Design review of an antibody Fv against a TusA family sulfurtransferase

The target, a bacterial TusA family sulfurtransferase: MDVKEDHLLDARGLKCPMPSVKTALALEQLESGGIVKVIIDDPVSRNDLPQWVKGNGHHVLGIEEKDDCVEVYVKKGGG

The starting Fv: VH: EVQLLESGGDLIQPGGSLRLSCAASGVTISEYRMSWVRQAPGKGLEWVSIILRNGQAYYADSVKGRFTISRDNSKNTLYLQMHSLRAEDTAVYYCARLTEYLSMDVWGKGTTVTVSS VL: DIVMTQSPSFLSASVGDRVTITCRASQGIDSELAWYQQKPGKAPKLLIQAASTLQSGVPSRFSGSGSGTEFTLTISSLQPEDFATYYCQQDKQLPFTFGQGTKVEIK

This is the structural model for those sequences.
Amino acid sequence: MDVKEDHLLDARGLKCPMPSVKTALALEQLESGGIVKVIIDDPVSRNDLPQWVKGNGHHVLGIEEKDDCVEVYVKKGGG
Amino acid sequence: EVQLLESGGDLIQPGGSLRLSCAASGVTISEYRMSWVRQAPGKGLEWVSIILRNGQAYYADSVKGRFTISRDNSKNTLYLQMHSLRAEDTAVYYCARLTEYLSMDVWGKGTTVTVSS
Amino acid sequence: DIVMTQSPSFLSASVGDRVTITCRASQGIDSELAWYQQKPGKAPKLLIQAASTLQSGVPSRFSGSGSGTEFTLTISSLQPEDFATYYCQQDKQLPFTFGQGTKVEIK
Repeated sequence: MDVKEDHLLDARGLKCPMPSVKTALALEQLESGGIVKVIIDDPVSRNDLPQWVKGNGHHVLGIEEKDDCVEVYVKKGGG
Repeated sequence: EVQLLESGGDLIQPGGSLRLSCAASGVTISEYRMSWVRQAPGKGLEWVSIILRNGQAYYADSVKGRFTISRDNSKNTLYLQMHSLRAEDTAVYYCARLTEYLSMDVWGKGTTVTVSS
Repeated sequence: DIVMTQSPSFLSASVGDRVTITCRASQGIDSELAWYQQKPGKAPKLLIQAASTLQSGVPSRFSGSGSGTEFTLTISSLQPEDFATYYCQQDKQLPFTFGQGTKVEIK
């Protein structure tokens, strides 16, 4: 991903649903269109976080797989 | 001034149902994450449930499937609907407002639920 | 679940004493730790959030420290109104969990 995030959320070590909870908190601090990069290593959250993002009116810009984690780029929806 | 006031606690038989209410004033509850926490007689605090601003809810394993947290924004009121009550659900139930750090900075006075034959 | 263990469970102290309460987490929680005070028949009161951030209206004799797995609540000079039960709570991972409490009583 060649996308500059406005906020980095390191959610490694957290298990579902905590990555989604923390992402919601981070998005509350941003204006519409703001971007959060979320780092997760929980296998369940790998599927659940993108679904949560879409279900809450936000956008998954991309997902980057790394050696021991996944980076999810989330764009805050207009509401 | 922000205030939370719980009601609906009662003496009830096992298997029964109750709905607890938490009326808020000085705050719009839809703008905050809200929680229920309980305390059995002479015991410590136990987290029960949280509802996020977007309406998503999460529960302690001990109440999952039996309790439902919800809110009515038009009445500025948080609810805890309890079904299939058990003796171990006997406690004072507090509603609480959460900060952005998920700490509980405003608590209600509590309402007492007693589950006994 | 993250288990929170407080030490001591019971503490007897005199007015003016420095009181230290320890809270240990069963796994790392960074600084995601709150301290509450509870008096009999009353709701808990938030003293400290994020391990060390003192809440508005809480006396400066209260302080918190620690990160990772070990945390401390300190009362620098105990006052009569400080006799209460103190709870730590982690908010890093659901379910949120509390320590068993530390009851501070007058000697």

The site comprises the target's loop residues R12 to P17 and its helical residues M18, V21, K22, A24, L25, E28, Q29, W52 and N56. The heavy chain mainly meets the helices, while the light chain meets the loop, M18 and K22. Antibody positions are numbered sequentially along each chain and labelled heavy or light; unlabelled residues are the target's. All structures and binding outcomes here are computed predictions and have not been measured.

The first variant changes Q to L at light position 93, where the glutamine rests against K15 and hydrogen bonds to its backbone. It is expected to be a weaker binder than the starting design, which remains the running best. No reliable pose emerges, but leucine's side chain cannot form hydrogen bonds, a plausible cost beside exposed backbone.

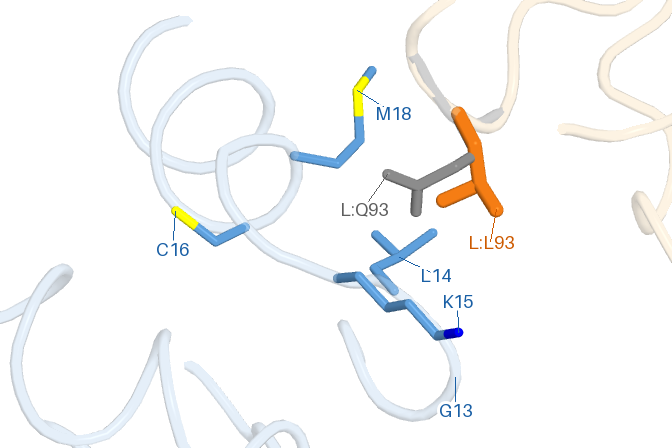
Light Q to L at position 93, overlaid on the earlier pose near G13 to C16 and M18, with the old side chain gray, the new one orange and target residues blue. These views use one predicted model apiece and draw its polar contacts as dashes; only those that persist from model to model count as bonds in the text.

Next come E to R at heavy position 100, which grazes L25, and L to M at light position 94, which contacts M18. The modelled interaction gets much stronger, and this becomes the running best. Heavy R100 lightly touches L25 and Q29, while light M94 covers both P17 and M18. Flexible methionine may fit this nonpolar patch better, and arginine may suit a surface bearing E28, but their contributions cannot be separated.

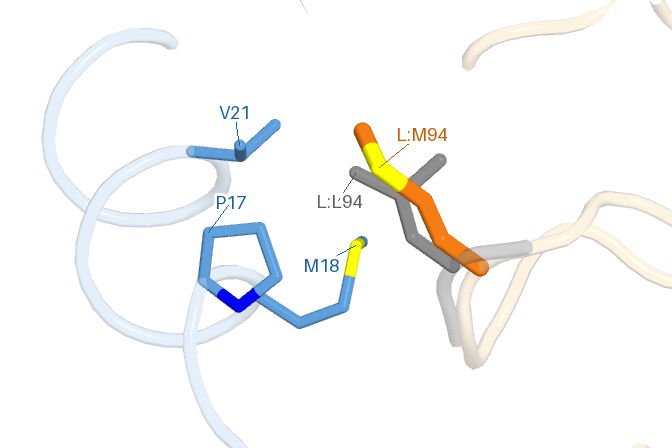
Light L to M at position 94, with P17, M18 and V21.

The following variant has R to W at heavy position 33, N to Q at heavy 54 and Q to W at light 93. In the running best, heavy R33 contacts L25 and forms a salt bridge with E28, heavy N54 hydrogen bonds to N56, and light Q93 touches L14 and bonds to the G13 and K15 backbone. The predicted effect is strongly negative. The tryptophans find contacts, heavy W33 with V21, A24, L25 and E28 and light W93 with G13 and L14, but all three positions lose their polar bonds, and heavy L52 leaves V21. New hydrogen bonds from heavy Q56 to N56 and the light D91 backbone to K22 apparently do not compensate.

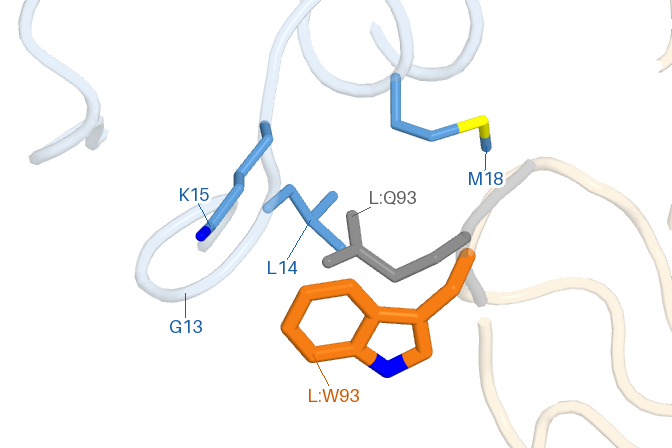
Light Q to W at position 93, with G13, L14, K15 and M18.

Another variant combines Q to Y at heavy position 56, E to Y at light 32 and K to F at light 92. The old residues respectively hydrogen bond to and lie against W52, pair with K22, and contact L14. The modelled interaction gets weaker. Heavy Y56 meets W52 and N56, light Y32 meets L14 and K22, and light F92 meets G13 and L14. However, the salt bridge and W52 hydrogen bond disappear, as does light Q93's bond to K15, suggesting that aromatic contact is a poor exchange here.

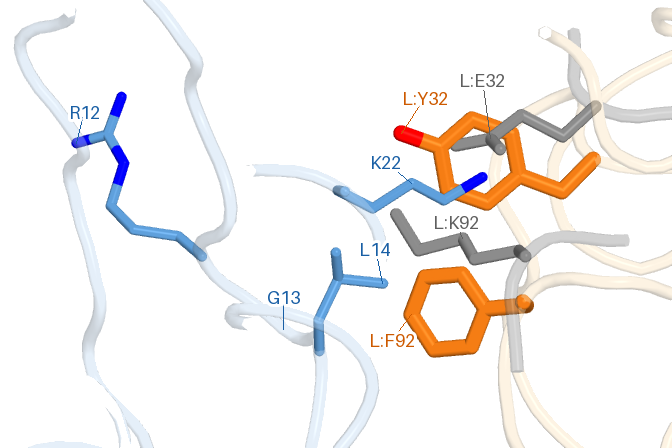
Light K to F at position 92 and E to Y at 32, with R12, G13, L14 and K22.

Three heavy mutations follow: R to K at position 53, which lies against E28; R to F at 100, which brushes L25 and Q29; and L to W at 102, which contacts L25. This is expected to be a much weaker binder. Its placement is uncertain, so crowding by two large rings near L25 is only a possible explanation.

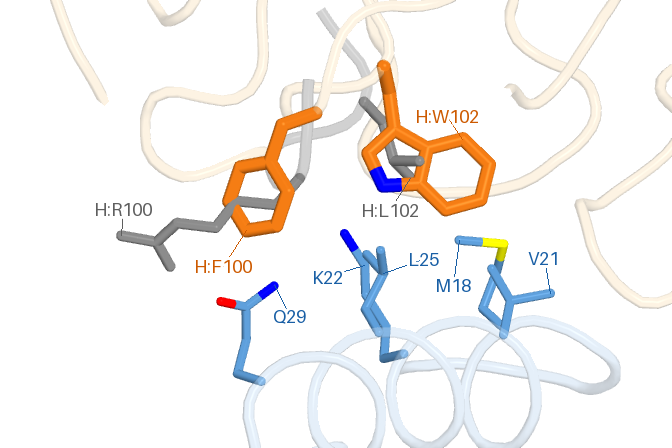
Heavy L to W at position 102 and R to F at 100, with M18, V21, K22, L25 and Q29.

Y to L at heavy position 58 is then paired with M to E at light 94. The tyrosine covers P17 and V21, and the methionine covers P17 and M18. The predicted effect is strongly negative, with no dependable pose. Shrinking one side chain and charging the other probably both work against this hydrophobic patch.

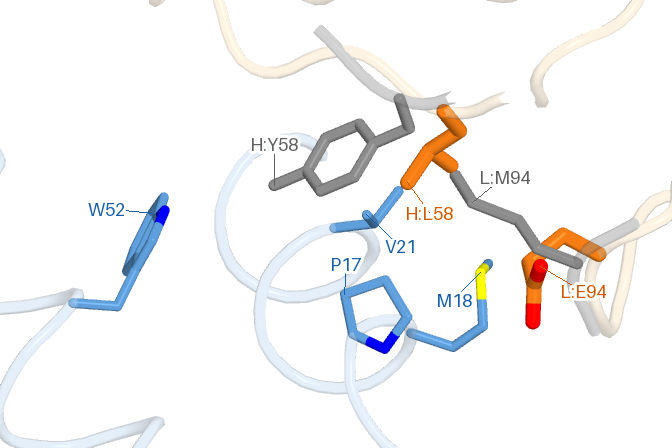
Heavy Y to L at position 58 and light M to E at 94, with P17, M18, V21 and W52.

The next variant makes R to Q at heavy position 100, E to D at light 32 and D to A at light 91. Heavy R100 grazes L25 and Q29, light E32 forms the K22 salt bridge, and light D91 grazes M18 and K22. The modelled interaction is about unchanged, so the running best stays. Heavy Q100 and light A91 keep the same faint contacts, while the shorter light D32 only brushes K22. Neither that salt bridge nor the charge at heavy 100 appears essential, though the mutations could offset one another.

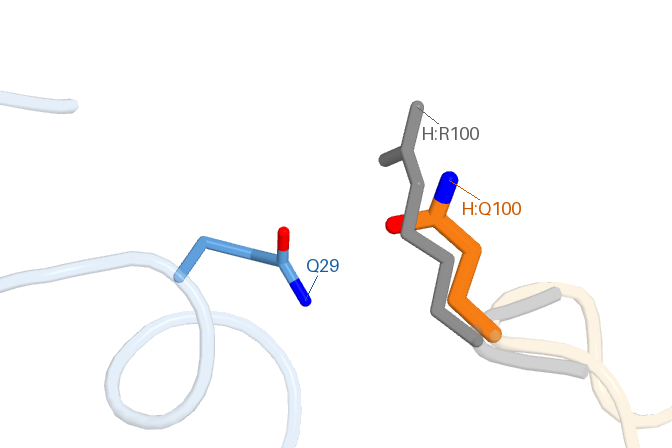
Heavy R to Q at position 100, with Q29.

R to N at heavy position 33 and R to A at heavy 100 come with M to L at light 94. These replace the residue engaging L25 and E28, the one brushing L25 and Q29, and the one covering P17 and M18. The modelled interaction gets much weaker. Both shortened heavy residues merely skim L25. Light L94 still meets P17 and M18, and light Q93 gains M18 as light F96 loses it. Thinner contact along the helix may contribute, but no single cause stands out.

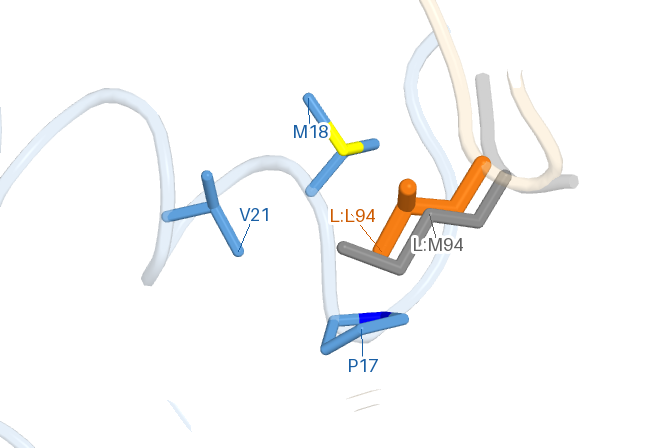
Light M to L at position 94, with P17, M18 and V21.

Another pairing is R to Y at heavy position 53, beside E28, and M to D at light 94, over P17 and M18. It is expected to be a much weaker binder, and cannot be placed reliably. Losing a positive charge near E28 could hurt, as could burying an acid against nonpolar residues.

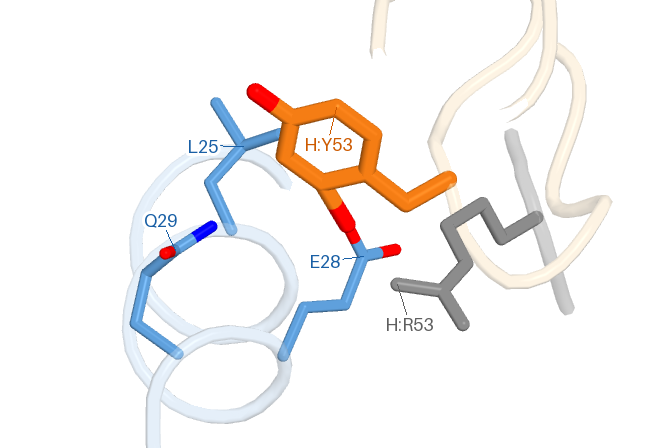
Heavy R to Y at position 53, with L25, E28 and Q29.

R to F at heavy position 53 replaces the same E28 contact, this time with F to Y at light 96, which rests on M18. The predicted effect is strongly negative. Without a trustworthy pose the cause is open, though phenylalanine offers E28 no polar partner and tyrosine brings a hydroxyl to a greasy contact.

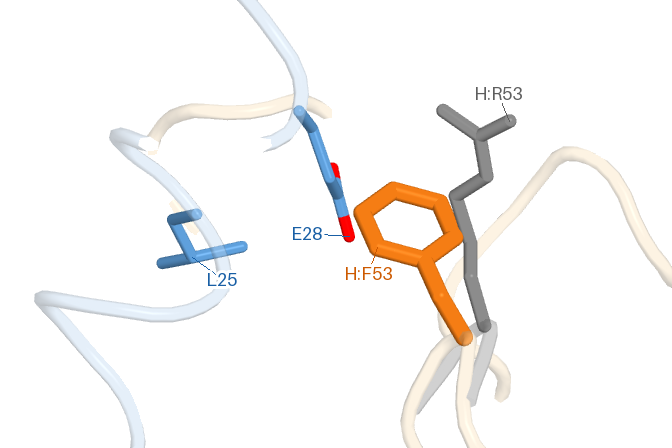
Heavy R to F at position 53, overlaid on the earlier pose, with L25 and E28.

A single mutation follows, K to R at light position 92, where lysine lies against L14. The modelled interaction gets stronger, making this the running best. Arginine keeps the L14 contact and adds a hydrogen bond to the R12 backbone. With charge unchanged, the gain probably comes from the reach and hydrogen bond donors of its guanidinium group.

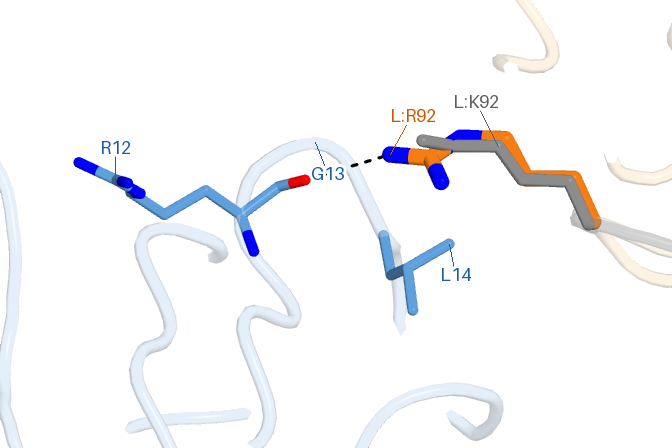
Light K to R at position 92, with R12, G13 and L14.

Q to D at heavy position 56 is also tried alone, replacing a glutamine that leans on W52 and hydrogen bonds to it. The predicted effect is roughly neutral, and the running best stays. Aspartate gives up the packing but keeps the bond, suggesting that the bond is the more useful contact.

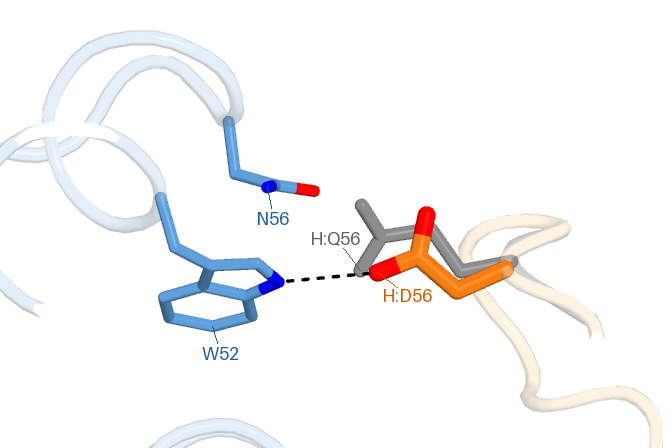
Heavy Q to D at position 56, with W52 and N56.

That mutation, Q to D at heavy position 56 beside W52, returns with R to P at heavy 33 and L to T at heavy 98. Heavy R33 engages L25 and E28, whereas heavy L98 has no consistent target contact. The variant is expected to be a stronger binder, and all three mutations enter the running best. Heavy D56 bonds to W52, heavy P33 only grazes L25, and heavy T98 still makes no stable contact, while heavy R100 settles against Q29. Since the aspartate alone changes little, the gain likely involves the other mutations, perhaps through loop shape. The contacts do not fully explain it, particularly with the E28 salt bridge gone.

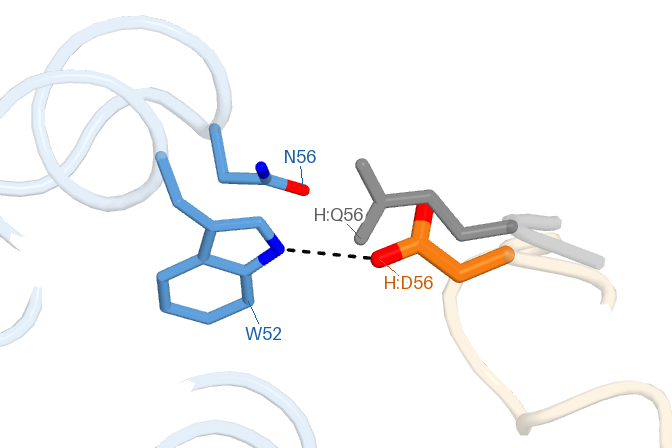
Heavy Q to D at position 56, with W52 and N56.

Next are Y to G at heavy position 58, R to K at heavy 100 and F to L at light 96, whose old residues contact P17 and V21, Q29, and M18 respectively. The modelled interaction gets much weaker, and the pose is unresolved. Removing two aromatic rings plausibly leaves the hydrophobic patch poorly covered.

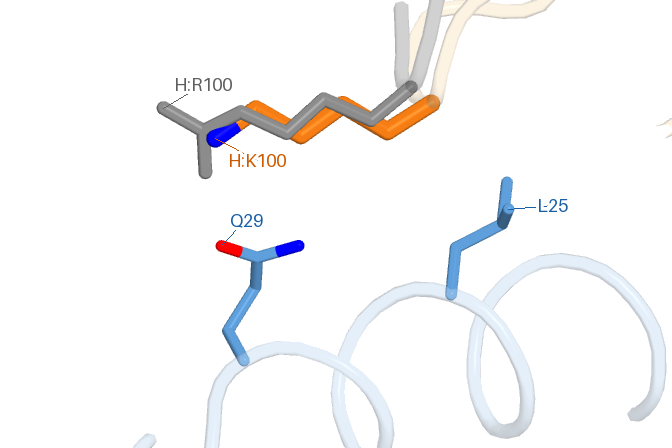
Heavy R to K at position 100, with L25 and Q29.

Another variant changes L to F at heavy position 52, R to N at heavy 53 and Y to L at heavy 58. The old residues meet V21, E28, and P17 with V21, respectively. The predicted effect is strongly negative. Heavy F52 reaches V21 and L25, and heavy N53 touches and hydrogen bonds to E28, but heavy L58 retains only P17. The lost ring and positive charge may outweigh the added contacts.

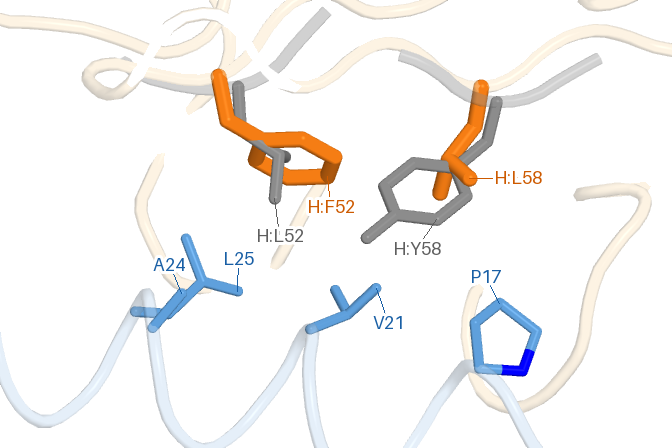
Heavy L to F at position 52 and Y to L at 58, with P17, V21, A24 and L25.

L to P at heavy position 52, against V21, is combined with D to T at heavy 56, the hydrogen bond partner of W52. This is expected to be a much weaker binder. Proline holds no lasting target contact, and threonine only skims W52 and N56. Losing both footholds is the likely cost, and proline may also distort the loop.

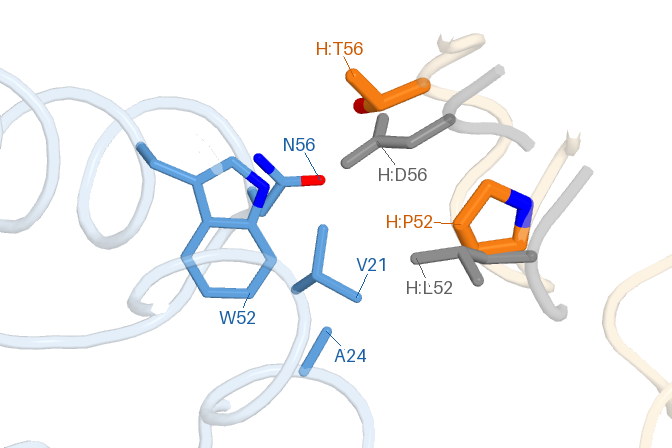
Heavy D to T at position 56 and L to P at 52, with V21, A24, W52 and N56.

R to H at heavy position 100, L to Q at heavy 102 and M to G at light 94 replace the contacts with Q29, L25, and P17 with M18, respectively. The modelled interaction gets much weaker. No pose is convincing, but glutamine and glycine would both remove hydrophobic cover from the site.

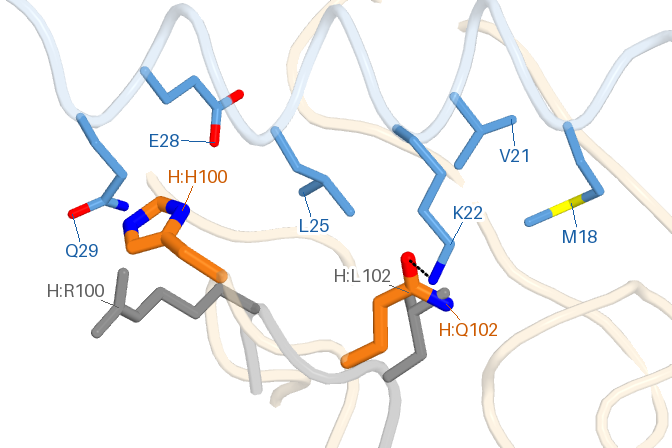
Heavy L to Q at position 102 and R to H at 100, with M18, V21, K22, L25, E28 and Q29.

R to K at heavy position 53 and L to K at heavy 102 come with R to Y at light 92. The old residues respectively contact E28, contact L25, and rest on L14 while bonding to the R12 backbone. The predicted effect is strongly negative. Heavy K53 keeps E28, and light Y92 keeps L14 but bonds to the G13 backbone instead. Heavy K102 lies against M18 and L25 with its charge near K22, making repulsion a likely contributor.

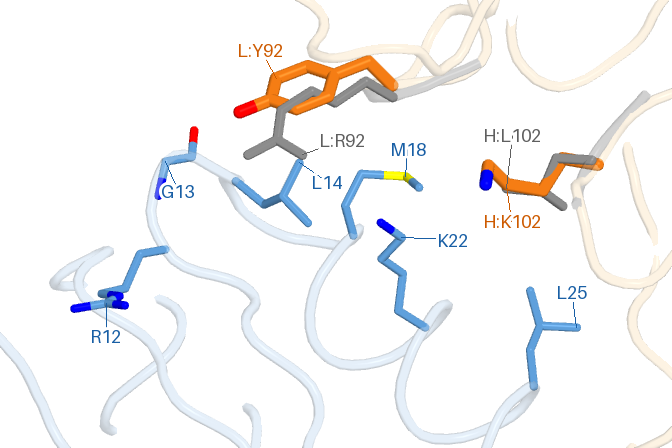
Light R to Y at position 92 and heavy L to K at 102, with R12, G13, L14, M18, K22 and L25.

The best design overall carries heavy P33, D56, T98 and R100 with light R92 and M94. Its interface is modelled with confidence, and it is expected to be a much stronger binder than the start.

Its sequence: VH: EVQLLESGGDLIQPGGSLRLSCAASGVTISEYPMSWVRQAPGKGLEWVSIILRNGDAYYADSVKGRFTISRDNSKNTLYLQMHSLRAEDTAVYYCARTTRYLSMDVWGKGTTVTVSS VL: DIVMTQSPSFLSASVGDRVTITCRASQGIDSELAWYQQKPGKAPKLLIQAASTLQSGVPSRFSGSGSGTEFTLTISSLQPEDFATYYCQQDRQMPFTFGQGTKVEIK

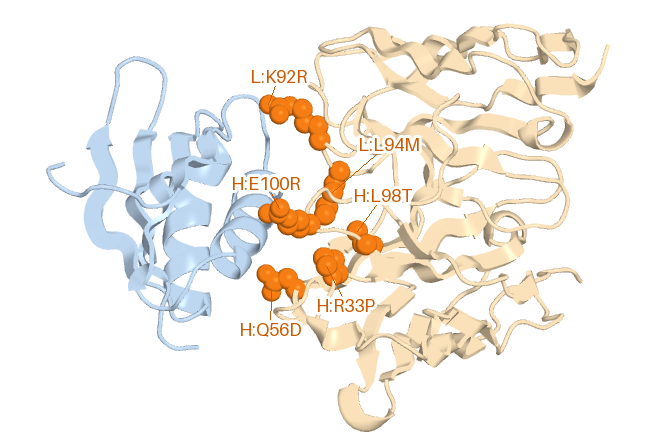
The final complex, with the target pale blue, the binder pale orange and side chains that differ from the start as orange spheres.

The predictions favor hydrophobic cover over P17, M18, V21 and L25, supplied by leucines at heavy 52 and 102, tyrosine at heavy 58, methionine at light 94 and phenylalanine at light 96. Around that center they favor polar partners: light R92 and Q93 for the loop backbone, heavy N54 for N56, aspartate or glutamine at heavy 56 for W52, and heavy R53 beside E28. Light E32 pairs with K22 and heavy R100 meets Q29, though both seem more tolerant of change, and the salt bridge from heavy 33 can be given up.

The predictions argue against acids at light 94, a positive charge at heavy 102, smaller residues at heavy 58, and trading hydrogen bonds for aromatic bulk. Most of these lessons rest on combined mutations; the cleanest evidence favors arginine over lysine at light 92 and glutamine over leucine at light 93, both able to hydrogen bond to the target's loop backbone.